Reading a minibinder's interface with a bacterial ribose-binding protein

The starting design is a 63-residue minibinder whose two helices, joined by a short loop, lie against the substrate-binding protein of a bacterial ribose ABC transporter. None of these binders has been made or tested, and every structure and binding effect is computed.

The target sequence: MIAGCPAPTTAPAVEQPAAEQPASTEVKPIKIGVSMLFDDRWLTTMRDAMTAYAASQPGVELIMVDSREDVGVQLGQVENFISQGVDAIVLVAANTDATEPMTQAIVEAGIPLVYVNRRPANLPEGVVYVGSDSIIAGRLQMEWIAEALGGEGNVVIMMGNLAQEAAQQRTAGVKEVAAKYPGITITKEQSANWDRAEGMALMENWLATGDRIDAVASNNDEMAIGALKAIEAAGKLGEIIVGGVDATADALAEMEAGRLNVTVFQNAKGQGEGAIAAAIALARGEPVEPVIWIPYELVTPENYKEYMNR

The starting binder: NEIIEILKEQIAETKAQIAEAEKELGKAGLSEERQEELRDEIVRLYLKAIRLHKKLNAEEAKL

Modelled complex:
């Protein structure tokens, strides 16, 4: 080895302190890119909750874009977020089967990522999901229906979009509960695509068969309200139990009027706030659980008033 | 009314148990069996809460 440098006359005392975050009153700015699915009433509630929550947090700015449920558009939006150097990204997946390129690009850029509402499979470590456990919604709805039926009756399932996890899991939950009751039979199941008018048309067709129907387990409130209109037109209100999911304002009005029997609150505000809170925590290097469940809550004539302003 | 206050307390306790079970369900590393136990618990607790609400409403109607 070559001869060393001369020793200093005094031992160095300099130790550079580690960079510290500012005090809690001096919050570092955080920019969050948010790509929404598209606007409907429920998703607009979530978007508005995200915006309101971020406004309540010092130094948080959202860049909100609408993917229009288009995978290519959403990928381009993600590329723009990365180029802008956002501190976190929140996505409602346009297609949960096509998220891998976006997820990989974001992770490789070192940017925290939260998926909300629609859960992609096989998320890598460090990517957070915020959402509601879809199978619980179906189980809550059908346990209530089964009790109201006294454990006996014919149940029909009105399904959402068959390709979507929510329709699959809510239906699975209904079927699992129904199977526990020997006197309950699922006699019909068909998609009405989350749609009120299609729900009405489907229920009209089912009633026209003349088959006995004791309850409708609808994957959402919109289709349930459609079913109620068909039941009313047939003069059968009060003879058929109808259940939905979401606890929308329209559904709660139907429940108040005595027409809708049960629904399950899907908390759009909670999902929106939870997603932004998780993104903020990740951007600050704070630990976040890999899944943050926002509860589904059973809503019945006994407690529906608690949900009318939620 | 003592009965009404007891029912309100039981509803509040049931809601707290639901929140605890939901938090546990979100943790990493749970077995599939444990997740299913928590889902069953959550469903049972919601049904219990609704039955308590029914009792509470009936007691309040007496006033």
């Amino acid at each position: 080895m070559i001869a060393g440098c001369p020793a200093p006359t005094t031992a160095p005392a300099v130790e550079q302190p580690a960079a510290e975050q500012p005090a809690s009153t001096e919050v570092k700015p955080i920019k969050i890119g948010v790509s929404m699915l598209f606007d409907d009433r429920w998703l607009t509630t979530m978007r508005d909750a995200m915006t309101a929550y971020a406004a309540s947090q010092p130094g948080v700015e959202l860049i909100m874009v609408d993917s229009r449920e288009d995978v290519g558009v959403q990928l381009g939006q993600v590329e723009n977020f990365i180029s802008q150097g956002v501190d976190a990204i929140v996505l409602v997946a346009a297609n949960t089967d096509a998220t891998e390129p976006m997820t990989q690009a974001i992770v490789e850029a070192g940017i925290p990522l939260v998926y909300v509402n629609r859960r992609p499979a096989n998320l890598p470590e460090g990517v957070v999901y915020v959402g509601s456990d879809s199978i619980i919604a179906g189980r809550l709805q059908m346990e209530w229906i089964a009790e109201a039926l006294g454990g006996e009756g014919n149940v029909v399932i009105m399904m959402g979009n068959l390709a979507q996890e929510a329709a699959q899991q809510r239906t699975a939950g209904v079927k699992e509960v129904a199977a526990k009751y020997p006197g309950i039979t699922i006699t019909k199941e068909q998609s009405a695509n989350w749609d009120r008018a299609e729900g009405m048309a489907l229920m009209e067709n089912w009633l026209a068969t003349g088959d006995r129907i004791d309850a409708v387990a609808s994957n959402n409130d919109e289709m349930a309200i459609g079913a109620l209109k068909a039941i009313e037109a047939a003069g059968k209100l009060g003879e058929i139990i109808v259940g939905g999911v979401d606890a929308t304002a329209d559904a709660l009005a139907e429940m108040e009027a005595g027409r809708l029997n049960v629904t399950v609150f899907q908390n759009a505000k909670g999902q929106g706030e939870g997603a932004i809170a998780a993104a903020i925590a990740l951007a600050r290097g704070e630990p976040v659980e890999p899944v943050i469940w926002i509860p589904y809550e059973l809503v019945t004539p006994e407690n529906y008033k608690e949900y009318m302003n939620r | 009314n003592e009965i009404i206050e007891i029912l309100k307390e039981q509803i509040a306790e049931t809601k707290a148990q639901i929140a605890e079970a939901e938090k546990e369900l979100g943790k990493a590393g749970l077995s599939e069996e444990r997740q299913e136990e928590l889902r069953d618990e959550i469903v049972r607790l919601y049904l219990k809460a609704i039955r308590l609400h029914k009792k509470l409403n009936a007691e309040e109607a007496k006033l």

The binder's second helix supplies most of the interface. Its Ile42, Val43, Tyr46, Leu47 and Ile50 cover a surface that includes the target's Ile136, Leu140, Glu143 and Leu298, with charged and polar contacts on either side. The first helix and the loop reach the target's Glu289, Pro290, Trp293, Pro295 and Glu306. Each variant carries one swap in the binder and is compared with the template, meaning the best design so far.

Problem. Would ordering the swap of alanine 28 to valine give us a better binder than we have now?

Solution. No, the prediction is a far worse binder. Ala28 sits in the binder's loop against the target's Pro290. Valine keeps that contact, but the binder's Leu25 loses its hold on the target's Trp293. A branched side chain probably needs more room than this turn offers, and displaces its neighbours. Alanine stays.

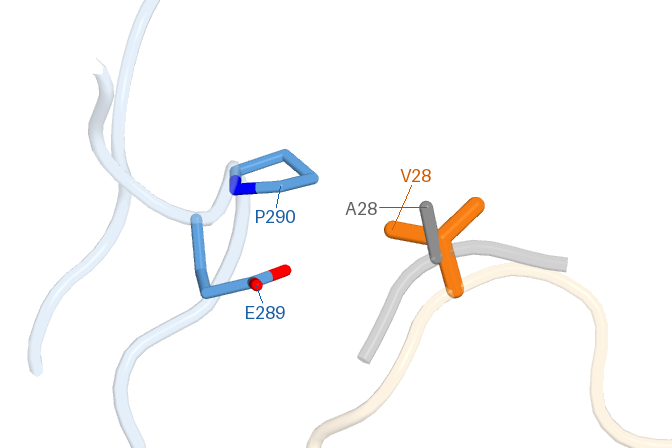
Alanine 28 to valine beside the target's Glu289 and Pro290, with the old side chain gray, the new one orange and target residues blue. Each close-up shows one of several predicted models, with close polar atoms joined by dashes; a bond that most other predictions lack is treated as absent in the text.

Problem. Does leucine 47 to phenylalanine make this a weaker binder of the target?

Solution. No, it is predicted to be a stronger one. Leu47, in the binder's second helix, rests on the target's Glu143, while phenylalanine also reaches the target's Trp144 and Leu298. The binder's Glu22 and Arg39 pick up the target's Trp293 and Ile135, respectively, although the salt bridge from binder Arg51 to target Glu147 disappears. The broad ring seems to cover hydrophobic surface that leucine leaves open. The template now carries Phe47.

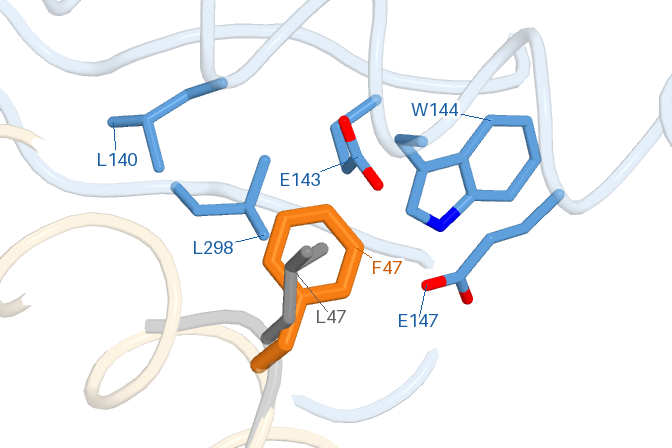
Leucine 47 to phenylalanine, with the target's Leu140, Glu143, Trp144, Glu147 and Leu298.

Problem. Rank leucine 25 to isoleucine against the template: which binds the target more strongly?

Solution. The template is predicted to bind far more strongly. At this position, late in the binder's first helix, both side chains lie against the target's Trp293, and the variant even adds a hydrogen bond from the backbone of binder Ala28 to target Glu289. The contacts do not explain the drop. Isoleucine branches closer to the backbone, which may suit the helix or the tryptophan's face less well. Leucine stays.

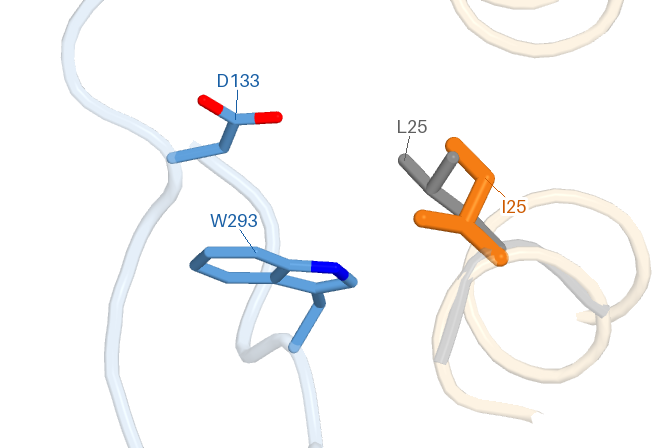
Leucine 25 to isoleucine, with the target's Asp133 and Trp293.

Problem. Would we get a better binder by ordering histidine 53 to arginine?

Solution. No, we expect a worse one. His53, in the binder's second helix, leans on the target's Asn303 and hydrogen-bonds to its Glu306. Arginine forms a salt bridge with that glutamate but trades Asn303 for the target's Glu302. A bridge also forms between binder Asp40 and target Arg139. Exposed salt bridges are often worth little, and these apparently cannot replace the fit of the compact ring. The template keeps histidine.

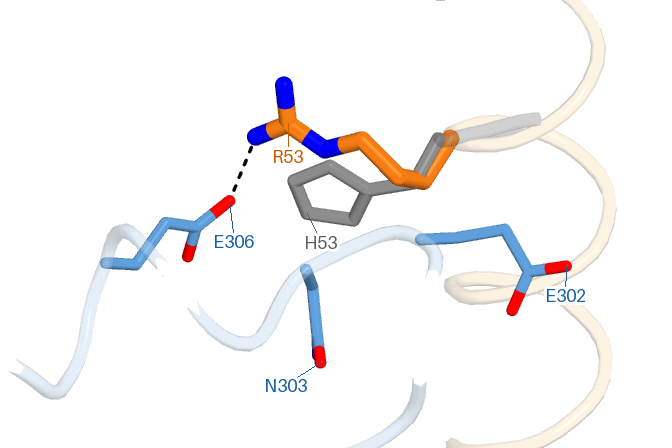
Histidine 53 to arginine, with the target's Glu302, Asn303 and Glu306.

Problem. Does glutamate 22 to tyrosine weaken binding?

Solution. No, predicted binding is stronger. Glu22, in the binder's first helix, lies against the target's Trp293 and Pro295, a largely nonpolar setting for a charge. Tyrosine keeps both, extends to the target's Ile136 and hydrogen-bonds to the backbone of its Tyr296. A ring with a polar tip plausibly suits a greasy patch edged by exposed backbone. Tyr22 joins Phe47 in the template.

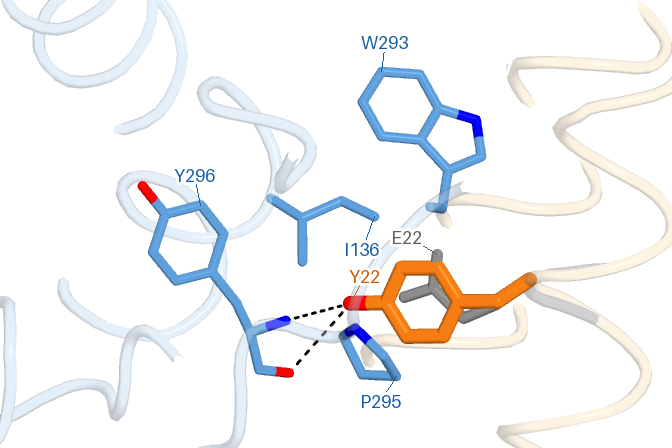
Glutamate 22 to tyrosine, with the target's Ile136, Trp293, Pro295 and Tyr296.

Problem. Which binds more strongly, the template or the variant changing lysine 15 to tyrosine?

Solution. Neither; they look equivalent in the prediction. Lys15, in the binder's first helix, forms a salt bridge with the target's Glu306, whereas tyrosine only grazes the target's Asn303 and Tyr307. The binder's His53 also loses its hydrogen bond to that glutamate. These polar links seem to contribute little, or the new ring may offset their loss. Lysine remains.

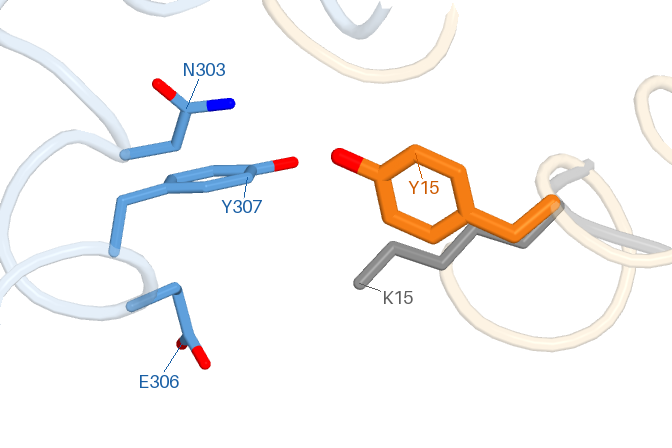
Lysine 15 to tyrosine, with the target's Asn303, Glu306 and Tyr307.

Problem. Would ordering serine 31 to threonine buy us a better binder?

Solution. No, the computed result is an equivalent binder. Neither side chain at this position in the binder's loop makes lasting contact with the target, so the added methyl group presumably has nothing to gain. The template keeps serine.

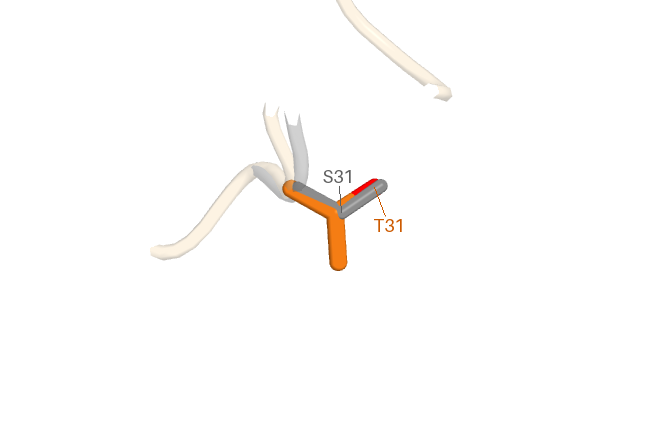
Serine 31 to threonine, with no target residue near enough to draw.

Problem. Does histidine 53 to asparagine make the binder weaker?

Solution. Yes, it is modelled as weaker. Asparagine gives up histidine's contacts with the target's Asn303 and Glu306 and finds no stable replacement. Binder Arg39 gains a contact with target Arg139, but the binder's Lys15, Tyr22 and Tyr46 lose their links to the target's Glu306, Tyr296 backbone and Leu298, respectively. Both this shorter residue and the longer arginine lose the target's Asn303, suggesting that histidine's size and shape matter. His53 stays.

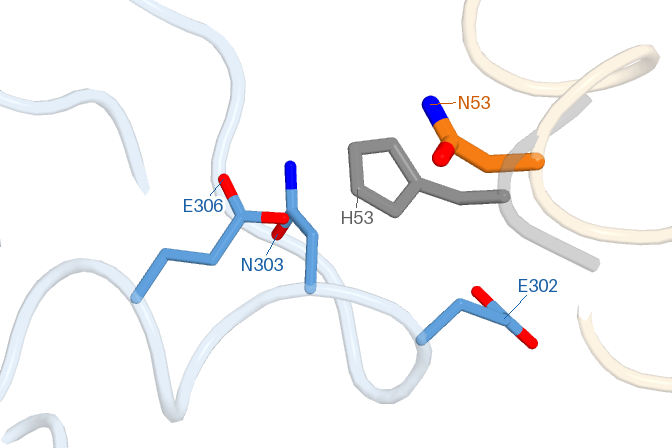
Histidine 53 to asparagine, with the target's Glu302, Asn303 and Glu306.

Problem. Rank arginine 39 to glycine against the template: which holds the target more tightly?

Solution. The template does, by a wide predicted margin. Arg39, in the binder's second helix, pairs with the target's Asp133 and lies along its Ile136. Glycine merely brushes the target's Arg139. Binder His53 gains a contact with target Glu302, but binder Glu36 loses its bridge to target Arg139, and binder Tyr22 loses its hydrogen bond. Glycine also tends to destabilize helices, so charge, packing and helix stability may all contribute. Arginine is kept.

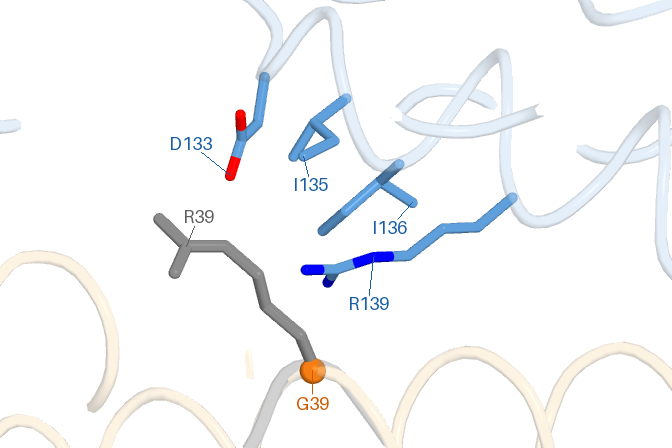
Arginine 39 to glycine, with the target's Asp133, Ile135, Ile136 and Arg139.

Problem. Would an order for glutamine 35 to lysine give us a better binder?

Solution. No, we expect an equivalent one. Neither residue, early in the binder's second helix, engages the target consistently, so the new charge appears to have no partner there. A contact between binder Phe47 and target Glu147 drops out without evident cost. Glutamine stays.

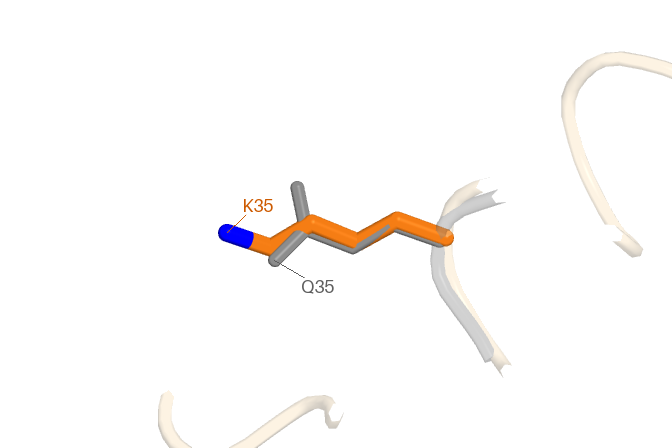
Glutamine 35 to lysine, with no target residue near enough to draw.

Problem. Does alanine 19 to serine weaken the binder's hold?

Solution. No, predicted binding is about the same. This position in the binder's first helix has no persistent target contact with either residue, and a small hydroxyl group seems to be tolerated. The template retains alanine.

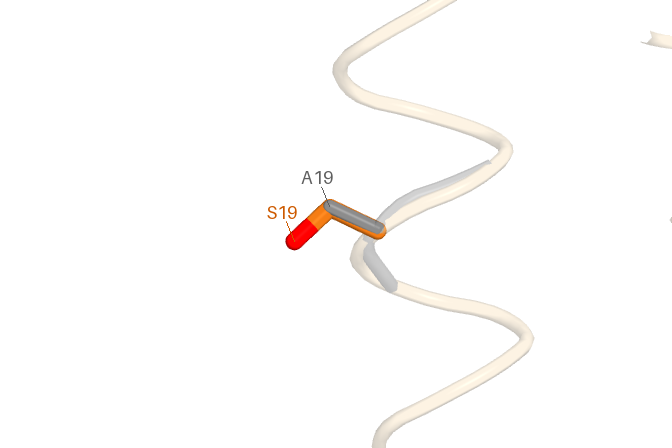
Alanine 19 to serine, with no target residue near enough to draw.

Problem. Rank valine 43 to phenylalanine against the template: which is the stronger binder?

Solution. The template is computed to be much stronger. Val43, midway along the binder's second helix, sits on the target's Leu140. Phenylalanine leaves that leucine and lies against the target's Arg139 and Glu143. The ring is probably too large for the space and is pushed toward charged neighbours. Bulk that helps one helical turn away does not help here, and valine stays.

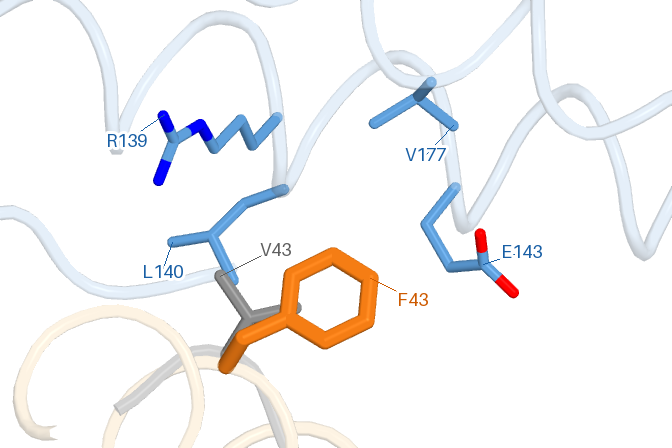
Valine 43 to phenylalanine, with the target's Arg139, Leu140, Glu143 and Val177.

Problem. Would ordering lysine 27 to histidine improve on what we have?

Solution. No, the prediction is an equivalent binder. Both residues, in the binder's loop, rest against the target's Glu289, and the variant adds a hydrogen bond from the backbone of binder Leu25 to target Trp293. Lysine forms no salt bridge here, which may be why its charge is dispensable. The template is unchanged.

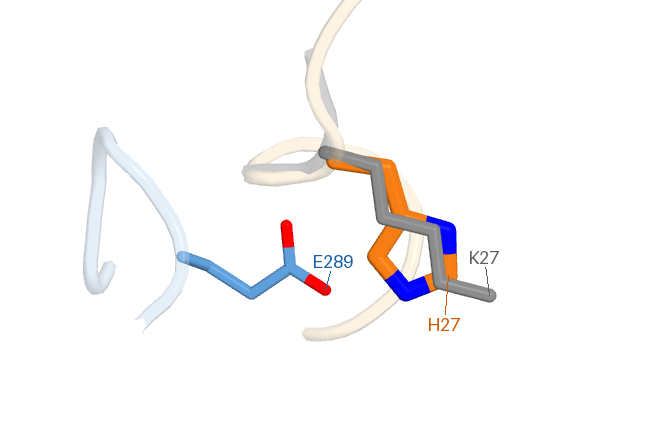
Lysine 27 to histidine, with the target's Glu289.

Problem. Does tyrosine 22 to glutamine make this a weaker binder?

Solution. Yes, weaker binding is predicted. Like the original glutamate, glutamine touches the target's Trp293 and Pro295 but misses its Ile136 and the backbone of its Tyr296. This suggests that tyrosine's advantage comes from its ring and reach, beyond simply removing a charge. Tyrosine stays.

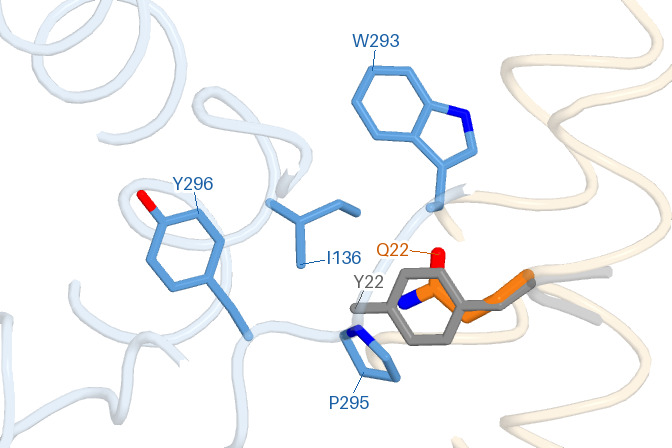
Tyrosine 22 to glutamine, with the target's Ile136, Trp293, Pro295 and Tyr296.

The best design overall carries leucine 47 to phenylalanine and glutamate 22 to tyrosine. It is predicted to bind far better than the starting design, and its interface is modelled with confidence.

The final binder: NEIIEILKEQIAETKAQIAEAYKELGKAGLSEERQEELRDEIVRLYFKAIRLHKKLNAEEAKL

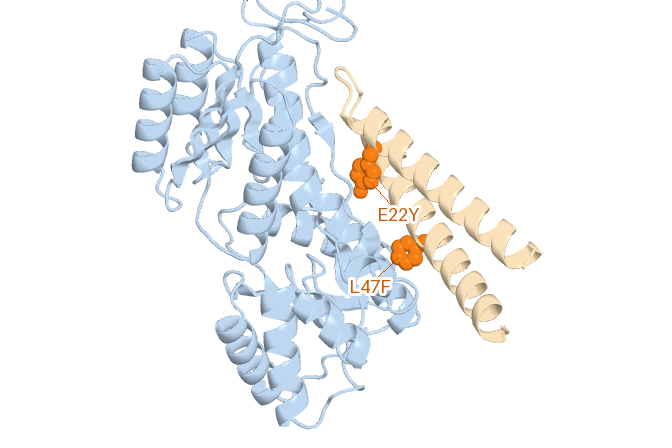
The final complex, with the target pale blue, the binder pale orange and the side chains that differ from the start as orange spheres.

What does this target want from a binder? The predictions favor aromatic rings where there is room for them: Tyr22 over the target's Ile136, Trp293 and Pro295, bonded to its Tyr296 backbone, and Phe47 against its Trp144 and Leu298. Between them, they favor a small hydrophobic Val43 on the target's Leu140. The binder's Ile42, Tyr46 and Ile50 complete this central surface, though no variant tests them.

Toward the edges, the predictions favor the binder's Leu25 on the target's Trp293, a small Ala28 by its Pro290, Arg39 spanning its Asp133 and Ile136, and His53 beside its Asn303 and Glu306. Binder positions 15, 19, 27, 31 and 35 tolerate the swaps tried but gain nothing from them. The predictions argue against branching near the backbone at binder positions 25 and 28, a large ring at 43, glycine at 39, glutamate or glutamine at 22, and arginine or asparagine at 53.